Engineer: The target is a Streptomyces phosphotransferase, possibly one domain of it: MTPDDDKEITALAGTLMRAYGLEPAEVTQIHGGTSTDNYRVTTHDGGVPWFAKVYRDVAQLPRERAAVELAEYARHGAVPVPAVRRTVDGDLVEAGGRLSMSLWEYIPDVHTAEGPMTNDRWRPGG

The starting nanobody is: DVQLQASGGGSVQAGGSLRLSCVASQNLLGMESLGWYRQVPGSQRERVALIHDRLLIYAGSVEGRFTISRDNAKNSIYLQMNNLKPEDSAVYYCRAQGDGYYWGQGTQVTVSS

Structure prediction before any mutation:
Amino acid sequence: MTPDDDKEITALAGTLMRAYGLEPAEVTQIHGGTSTDNYRVTTHDGGVPWFAKVYRDVAQLPRERAAVELAEYARHGAVPVPAVRRTVDGDLVEAGGRLSMSLWEYIPDVHTAEGPMTNDRWRPGG
Amino acid sequence: DVQLQASGGGSVQAGGSLRLSCVASQNLLGMESLGWYRQVPGSQRERVALIHDRLLIYAGSVEGRFTISRDNAKNSIYLQMNNLKPEDSAVYYCRAQGDGYYWGQGTQVTVSS
Repeated sequence: MTPDDDKEITALAGTLMRAYGLEPAEVTQIHGGTSTDNYRVTTHDGGVPWFAKVYRDVAQLPRERAAVELAEYARHGAVPVPAVRRTVDGDLVEAGGRLSMSLWEYIPDVHTAEGPMTNDRWRPGG
Repeated sequence: DVQLQASGGGSVQAGGSLRLSCVASQNLLGMESLGWYRQVPGSQRERVALIHDRLLIYAGSVEGRFTISRDNAKNSIYLQMNNLKPEDSAVYYCRAQGDGYYWGQGTQVTVSS
């Protein structure tokens, strides 16, 4: 592929370190969606994997932030959804840097595709 | 100039394994990134696996099946490919990135169903 793919992943790594205080060890692009690029991330400290959603369209960021807020509200209401990891400043969504993203607990049954269409966010790139 | 020599390709049945090797003509410690790319005729080269400092990067299509590694003492990088699938068939190229890009010649991997 092109060097531009390297740019997003290196920007993701930098953002994880700066905004989340995490030192990434492995990054795997899970699938490409129409609105997000999604990654599974492991860290050098050996903790649980993370699921990173990188938002392609900054104009839609208010909608994406509202969706993250709704998911977090549902989780506090005992709905079994993945928890969102906040930035070091306490934000649910990192924005304004080299990329905009949210970071979630990685749950294999929710985030992992078994075949191309288990979850529409998990479709193979296109 | 860094010269890279790739080897280890071949033909295997689906489910099989191969290990690719890439030997550099000189020390790789100064390189920004080291990795493997693959290309099917008529398509662009795509990244398979990359080492960028302490970060390993994998294409989603090879997740859990391929492992990139390096041996600095032998000026080498490797790609262990397990559970191979027909869609993994391609010419595999190693790459080192420093002030510019340095490519090895390809090694053919062919996976039959």

Analyst: None of these binders has been made or tested; all structures and binding effects are predictions.

Engineer: Numbering sequentially along each chain, what does the binder mutation Gly100Arg do? This CDR3 glycine has no stable contact with the target.

Analyst: Predicted affinity is essentially unchanged, so glycine stays. The arginine finds no partner either, which probably explains why its charge adds nothing.

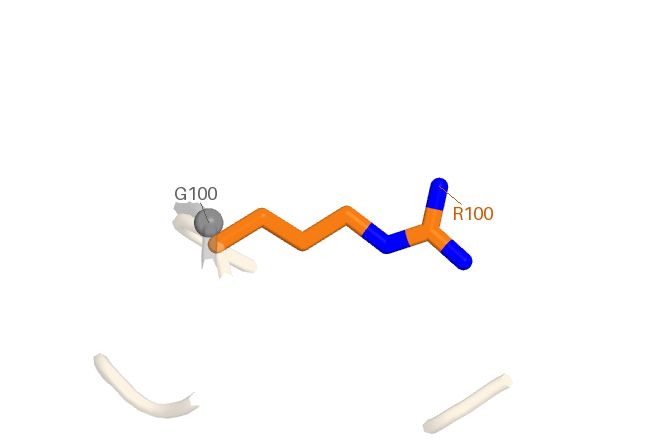
Gly100Arg, with the old residue gray and the new orange; target residues, blue in close-ups, are too distant to appear. Each close-up shows one of several predicted models, with close polar atoms joined by dashes; some don't hold up in repeat predictions, and the text doesn't count them.

Engineer: What about Leu55Thr with Ile57Val in CDR2? Leu55 lies against target Pro24, Ala25, Glu26 and Val27, and Ile57 against target Ile9.

Analyst: The pair ranks better and becomes the best design so far. Thr55 still touches target Pro24 and Val27 and adds a hydrogen bond to the Pro24 backbone, while Val57 keeps the Ile9 contact. Smaller side chains may fit more comfortably here, though this variant cannot separate the two mutations.

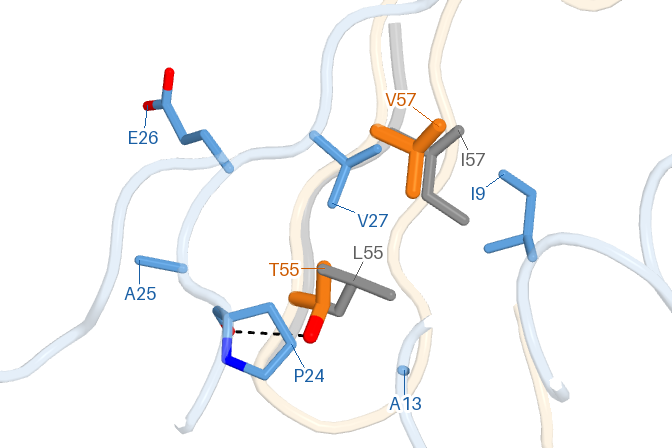
Leu55Thr and Ile57Val with target Ile9, Ala13 and Pro24 through Val27.

Engineer: Binder Leu56 forms backbone hydrogen bonds with the target strand at Ala25 and Val27, and touches Glu26. How does Leu56Arg fare?

Analyst: It is predicted to strengthen binding and is carried forward. The backbone bonds persist, while the Glu26 contact goes. A positive charge may suit this acidic neighborhood, but no salt bridge appears, so the contacts don't explain the gain.

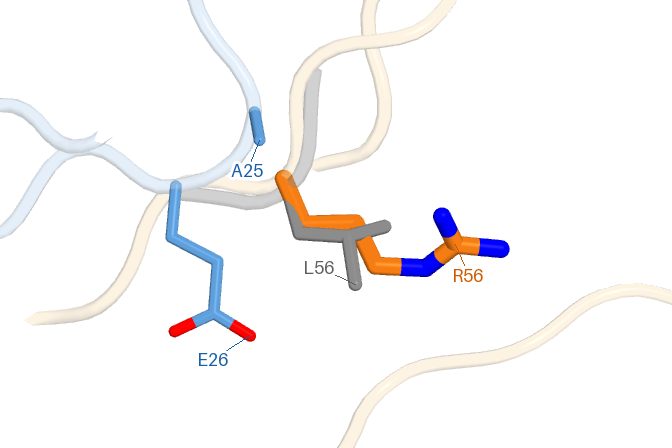
Leu56Arg beside target Ala25 and Glu26.

Engineer: And His52Ser in CDR2, where the histidine rests on Thr10 of the target helix?

Analyst: That underperforms in silico, so histidine stays. Serine hardly reaches Thr10, and binder Arg45 and Trp103 lose contact with target Met1. Serine is probably too small to cover this part of the helix.

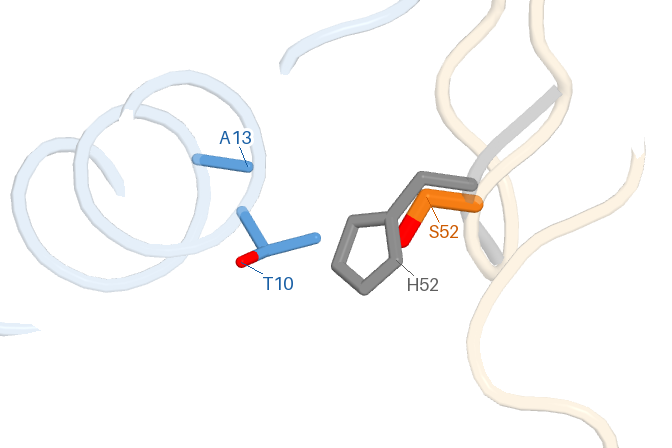
His52Ser with target Thr10 and Ala13.

Engineer: Suppose Arg54His comes with Thr55Pro. Binder Arg54 forms a salt bridge with target Glu23 and meets His44 through packing and a backbone hydrogen bond. Thr55 bonds to target Pro24 and touches Val27.

Analyst: The variant ranks far worse and is dropped. It has no reliable modelled placement, so its contacts are unknown. Histidine would likely give up the salt bridge, and proline could distort the backbone just before the paired strand.

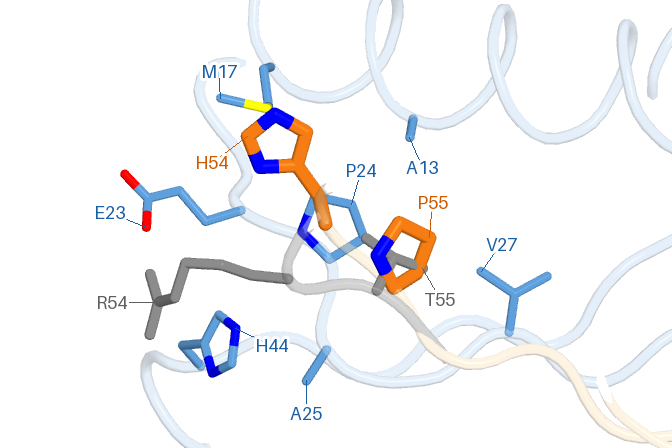
Arg54His and Thr55Pro with nearby target residues including Glu23, Pro24 and His44.

Engineer: What if that threonine, with its bond to target Pro24, changes alone, as Thr55Ile?

Analyst: The predicted effect is neutral, and threonine is retained. Isoleucine touches target Pro24 and Val27 without the hydrogen bond, suggesting that bond is dispensable. Elsewhere, binder Arg47 switches its salt bridge from target Asp6 to Glu8 and, like binder His52, gains contact with Ile9. Binder Tyr37 loses its bond to target Asp6, and Arg45 its contact with target Met1.

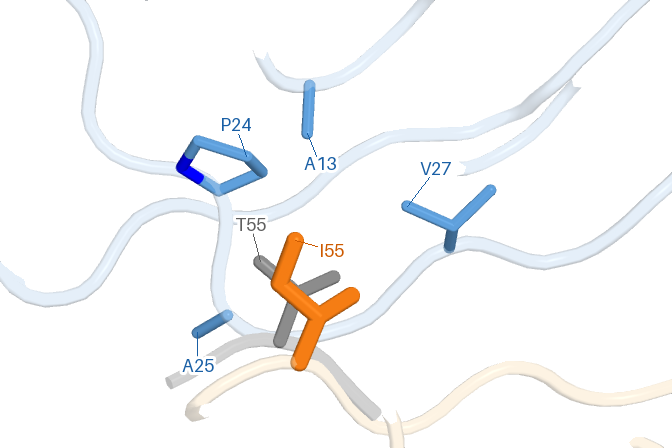
Thr55Ile among target Ala13, Pro24, Ala25 and Val27.

Engineer: How about Arg56Val plus Tyr58Ser? Both binder residues pair with the target strand's backbone, Arg56 at Ala25 and Val27, and Tyr58 at Val27 and Gln29.

Analyst: Predicted affinity is lower, and neither is kept. The backbone bonds all survive. Binder Arg47 and Arg54 gain packing against target Ile9 and Glu23 respectively, while Trp103 leaves target Met1. Side chains apparently matter beyond the pairing, perhaps through arginine's charge or tyrosine's ring.

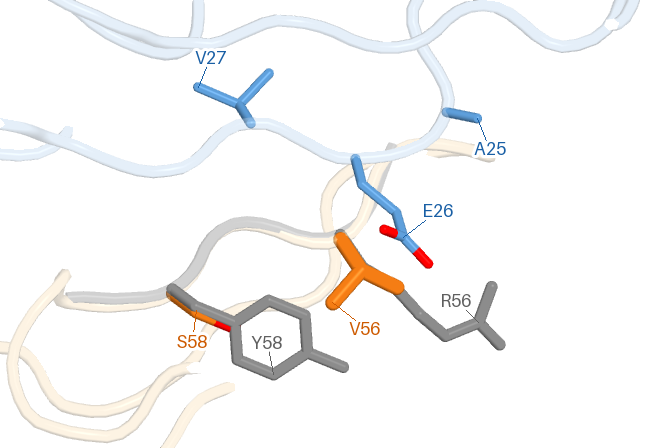
Arg56Val and Tyr58Ser along target Ala25, Glu26 and Val27.

Engineer: What happens with Ser33Lys and Thr55Trp? Ser33 in CDR1 only grazes target Asp6, and Thr55 sits against target Pro24 and Val27.

Analyst: The predicted effect is strongly negative, so both are discarded. Lys33 hydrogen bonds to target Thr10, and Trp55 spreads over target Ile9, Thr10, Ala13, Pro24 and Ala25. However, binder Arg45, His52 and Val57 lose their respective contacts with target Met1, Thr10 and Val27. The added bulk may be displacing neighbors that already fit.

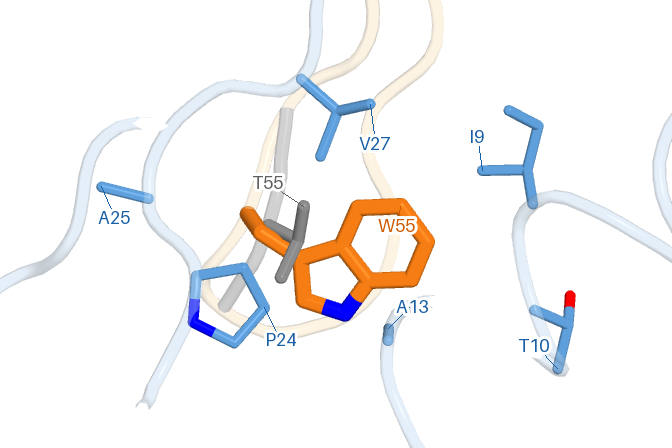
Thr55Trp with target Ile9, Thr10, Ala13, Pro24, Ala25 and Val27.

Engineer: And Arg54Lys with Arg56Phe? The first arginine engages target Glu23 and His44, and the second pairs with the target backbone at Ala25 and Val27.

Analyst: Together they are predicted to weaken binding, so both arginines remain. Lys54 keeps the backbone bond to His44 but loses the packing there and the Glu23 salt bridge. Phe56 preserves the strand pairing, and binder Arg47 picks up target Ile9. The missing bridge or the lost charge at 56 could be responsible.

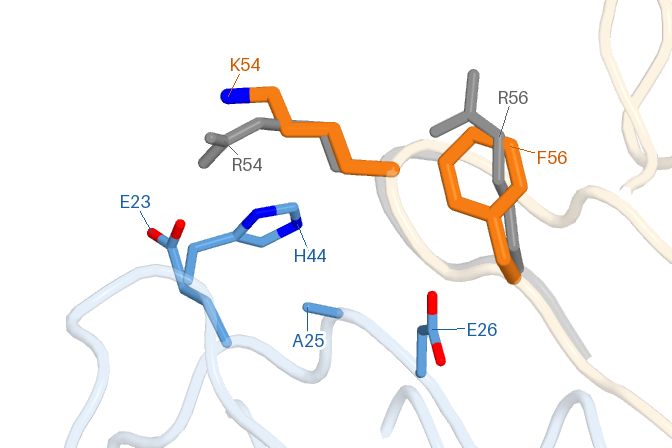
Arg54Lys and Arg56Phe near target Glu23, Ala25, Glu26 and His44.

Engineer: Tyr101 in CDR3 leans on target Pro3 and hydrogen bonds to its backbone. What does Tyr101Gly do?

Analyst: It ranks about level with the best design so far, which stays unchanged. Glycine makes no lasting contact, so tyrosine's hold on this terminal loop seems to contribute little.

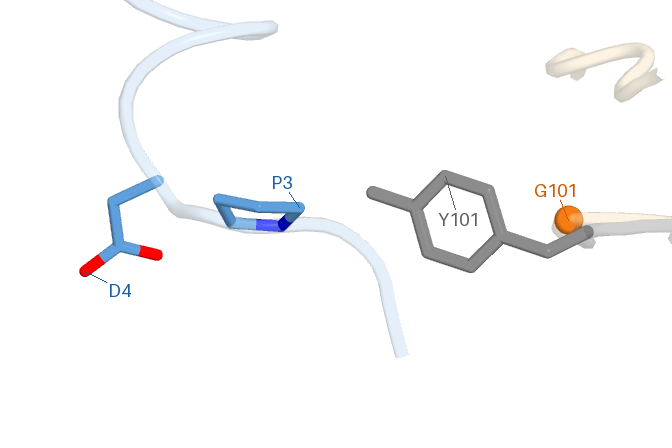
Tyr101Gly beside target Pro3 and Asp4.

Engineer: What about Thr55Ile combined with Val57Ile? Thr55 contacts target Pro24 and Val27, and Val57 touches target Ile9 and Val27.

Analyst: This variant ranks worse and is set aside. Ile55 touches target Ala13 and Pro24, Ile57 keeps only Ile9, and binder Arg45 loses target Met1. Since Thr55Ile alone is neutral, the comparison points to Val57Ile, at least alongside Ile55. Its extra carbon may crowd the space between the target's helix and strand.

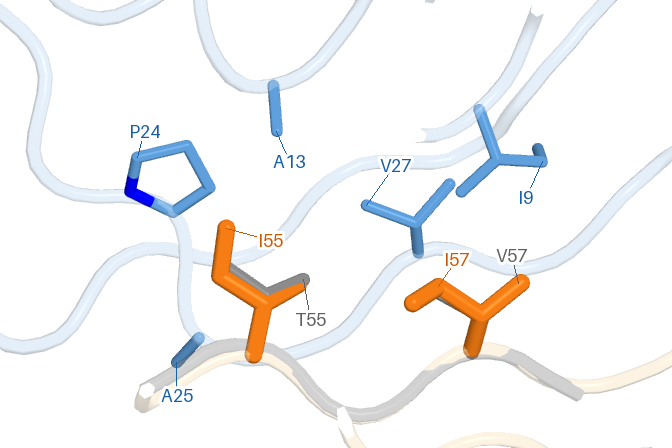
Thr55Ile and Val57Ile with target Ile9, Ala13, Pro24, Ala25 and Val27.

Engineer: Arg95 in CDR3 forms a salt bridge with target Asp6. How does Arg95Gln compare?

Analyst: Its predicted affinity is lower, so arginine stays. The shorter, uncharged glutamine scarcely meets Asp6, making the lost charge pair the likely cause.

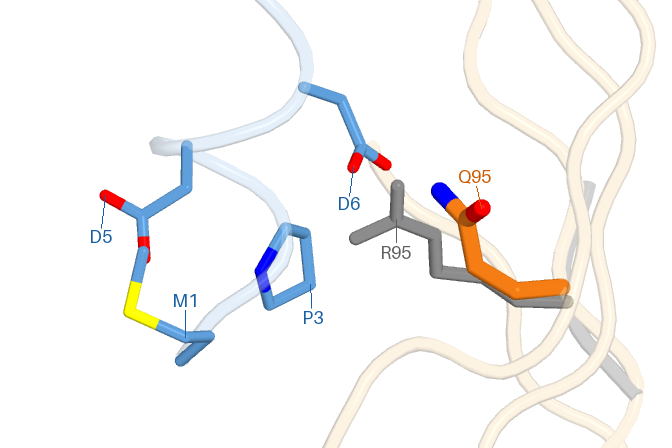
Arg95Gln with target Met1, Pro3, Asp5 and Asp6.

Engineer: What of His52Leu with Gln97Asn? His52 rests on target Thr10, while Gln97 in CDR3 just brushes target Asp6.

Analyst: The pair outperforms in silico and becomes the best design so far. Leu52 covers both Ile9 and Thr10 on the target, Asn97 has no persistent contact, and binder Trp103 loses target Met1. Better hydrophobic packing against the helix is plausible, although neither mutation is seen alone.

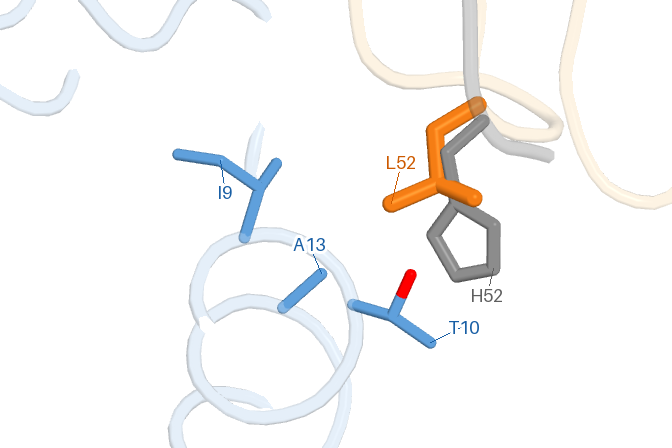
His52Leu with target Ile9, Thr10 and Ala13.

Engineer: How do Leu50Ile and Arg56Ile fare in CDR2? Leu50 lies against target Asp6, and Arg56 pairs with target Ala25 and Val27.

Analyst: They are predicted to weaken binding greatly and are not adopted. Ile50 nearly loses Asp6, Ile56 keeps the backbone bonds, and binder Trp103 regains target Met1. Branching closer to the backbone may spoil the fit at 50, and removing the charge at 56 may also cost something.

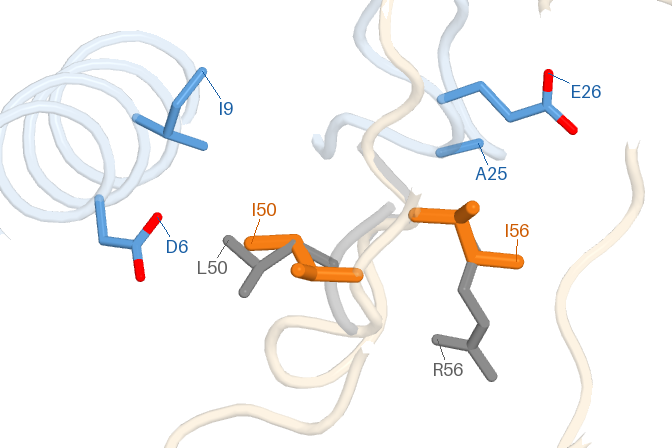
Leu50Ile and Arg56Ile with target Asp6, Ile9, Ala25 and Glu26.

Engineer: And Leu34Ile in CDR1 with Asp99Gly in CDR3? Neither original residue consistently touches the target.

Analyst: Predicted affinity is about the same, so the originals remain. Binder Thr55 gains contact with target Val27, but neither new residue engages the target, which probably accounts for the neutral result.

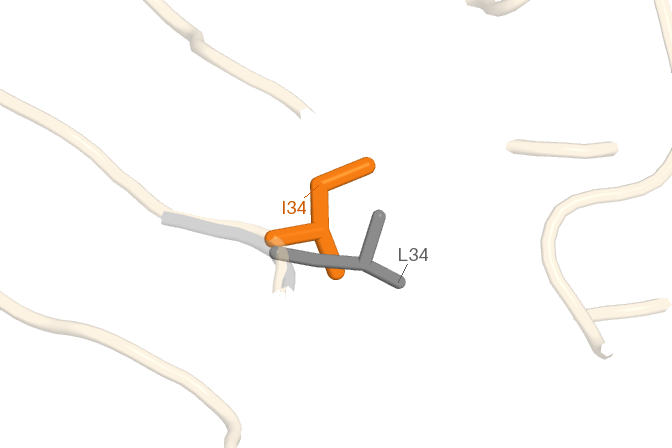
Leu34Ile, with no target residue near enough to draw.

Engineer: What about Leu50Phe with Tyr58Trp? Leu50 touches target Asp6, while Tyr58 lies on target Glu26 and pairs with the backbone of Val27 and Gln29.

Analyst: The variant underperforms by a wide margin in silico and is dropped. Its position on the target is too uncertain to assign contacts. Either larger side chain might obstruct the interface, but that is conjecture.

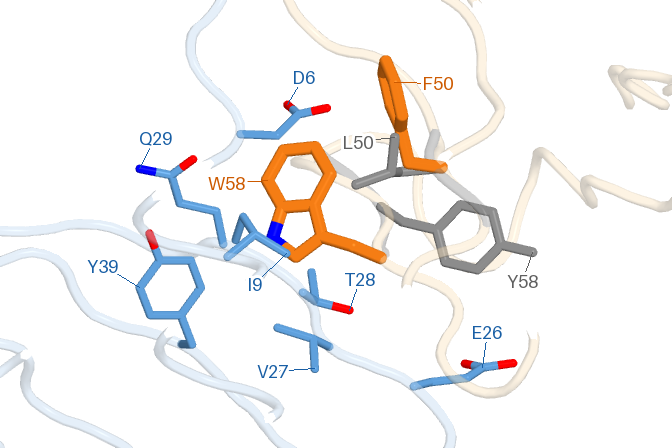
Leu50Phe and Tyr58Trp laid onto the earlier design's pose, with target Asp6, Ile9, Glu26 through Gln29, and Tyr39.

Engineer: Which design is best overall?

Analyst: The one carrying His52Leu, Leu55Thr, Leu56Arg, Ile57Val and Gln97Asn. It ranks far better than the start and has a confidently predicted interface. Its sequence is: DVQLQASGGGSVQAGGSLRLSCVASQNLLGMESLGWYRQVPGSQRERVALILDRTRVYAGSVEGRFTISRDNAKNSIYLQMNNLKPEDSAVYYCRANGDGYYWGQGTQVTVSS

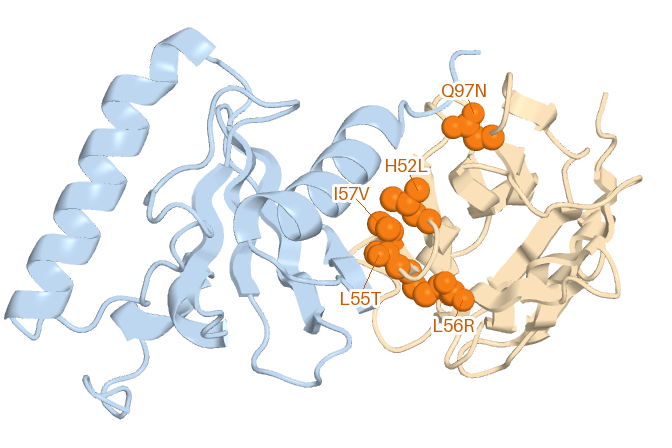
The final complex, with the target pale blue, the binder pale orange and side chains that differ from the start as orange spheres.

Engineer: What does this target want from a binder?

Analyst: The predictions favor a binder whose backbone at 56, 58 and 60 pairs with target Ala25, Val27 and Gln29, supported by complementary charges. Binder Arg47 and Arg95 form salt bridges with target Asp6, which also accepts hydrogen bonds from binder Ser33 and Tyr37. Binder Arg54 pairs with target Glu23, and binder Glu63 with target Arg40. Arginine is also preferred over leucine at 56.

Against the target helix, the favored binder residues are modest hydrophobic ones: Leu50, Leu52 and Val57. With that valine present, position 55 accepts threonine or isoleucine. The mutations at 34 and 99 to 101 make little difference.

The predictions argue against shrinking 52 to serine or removing the charge at 95. They also discourage replacing Leu50, Arg54 or Tyr58, or putting proline or tryptophan at 55, although those warnings rest on paired mutations whose individual effects are unknown.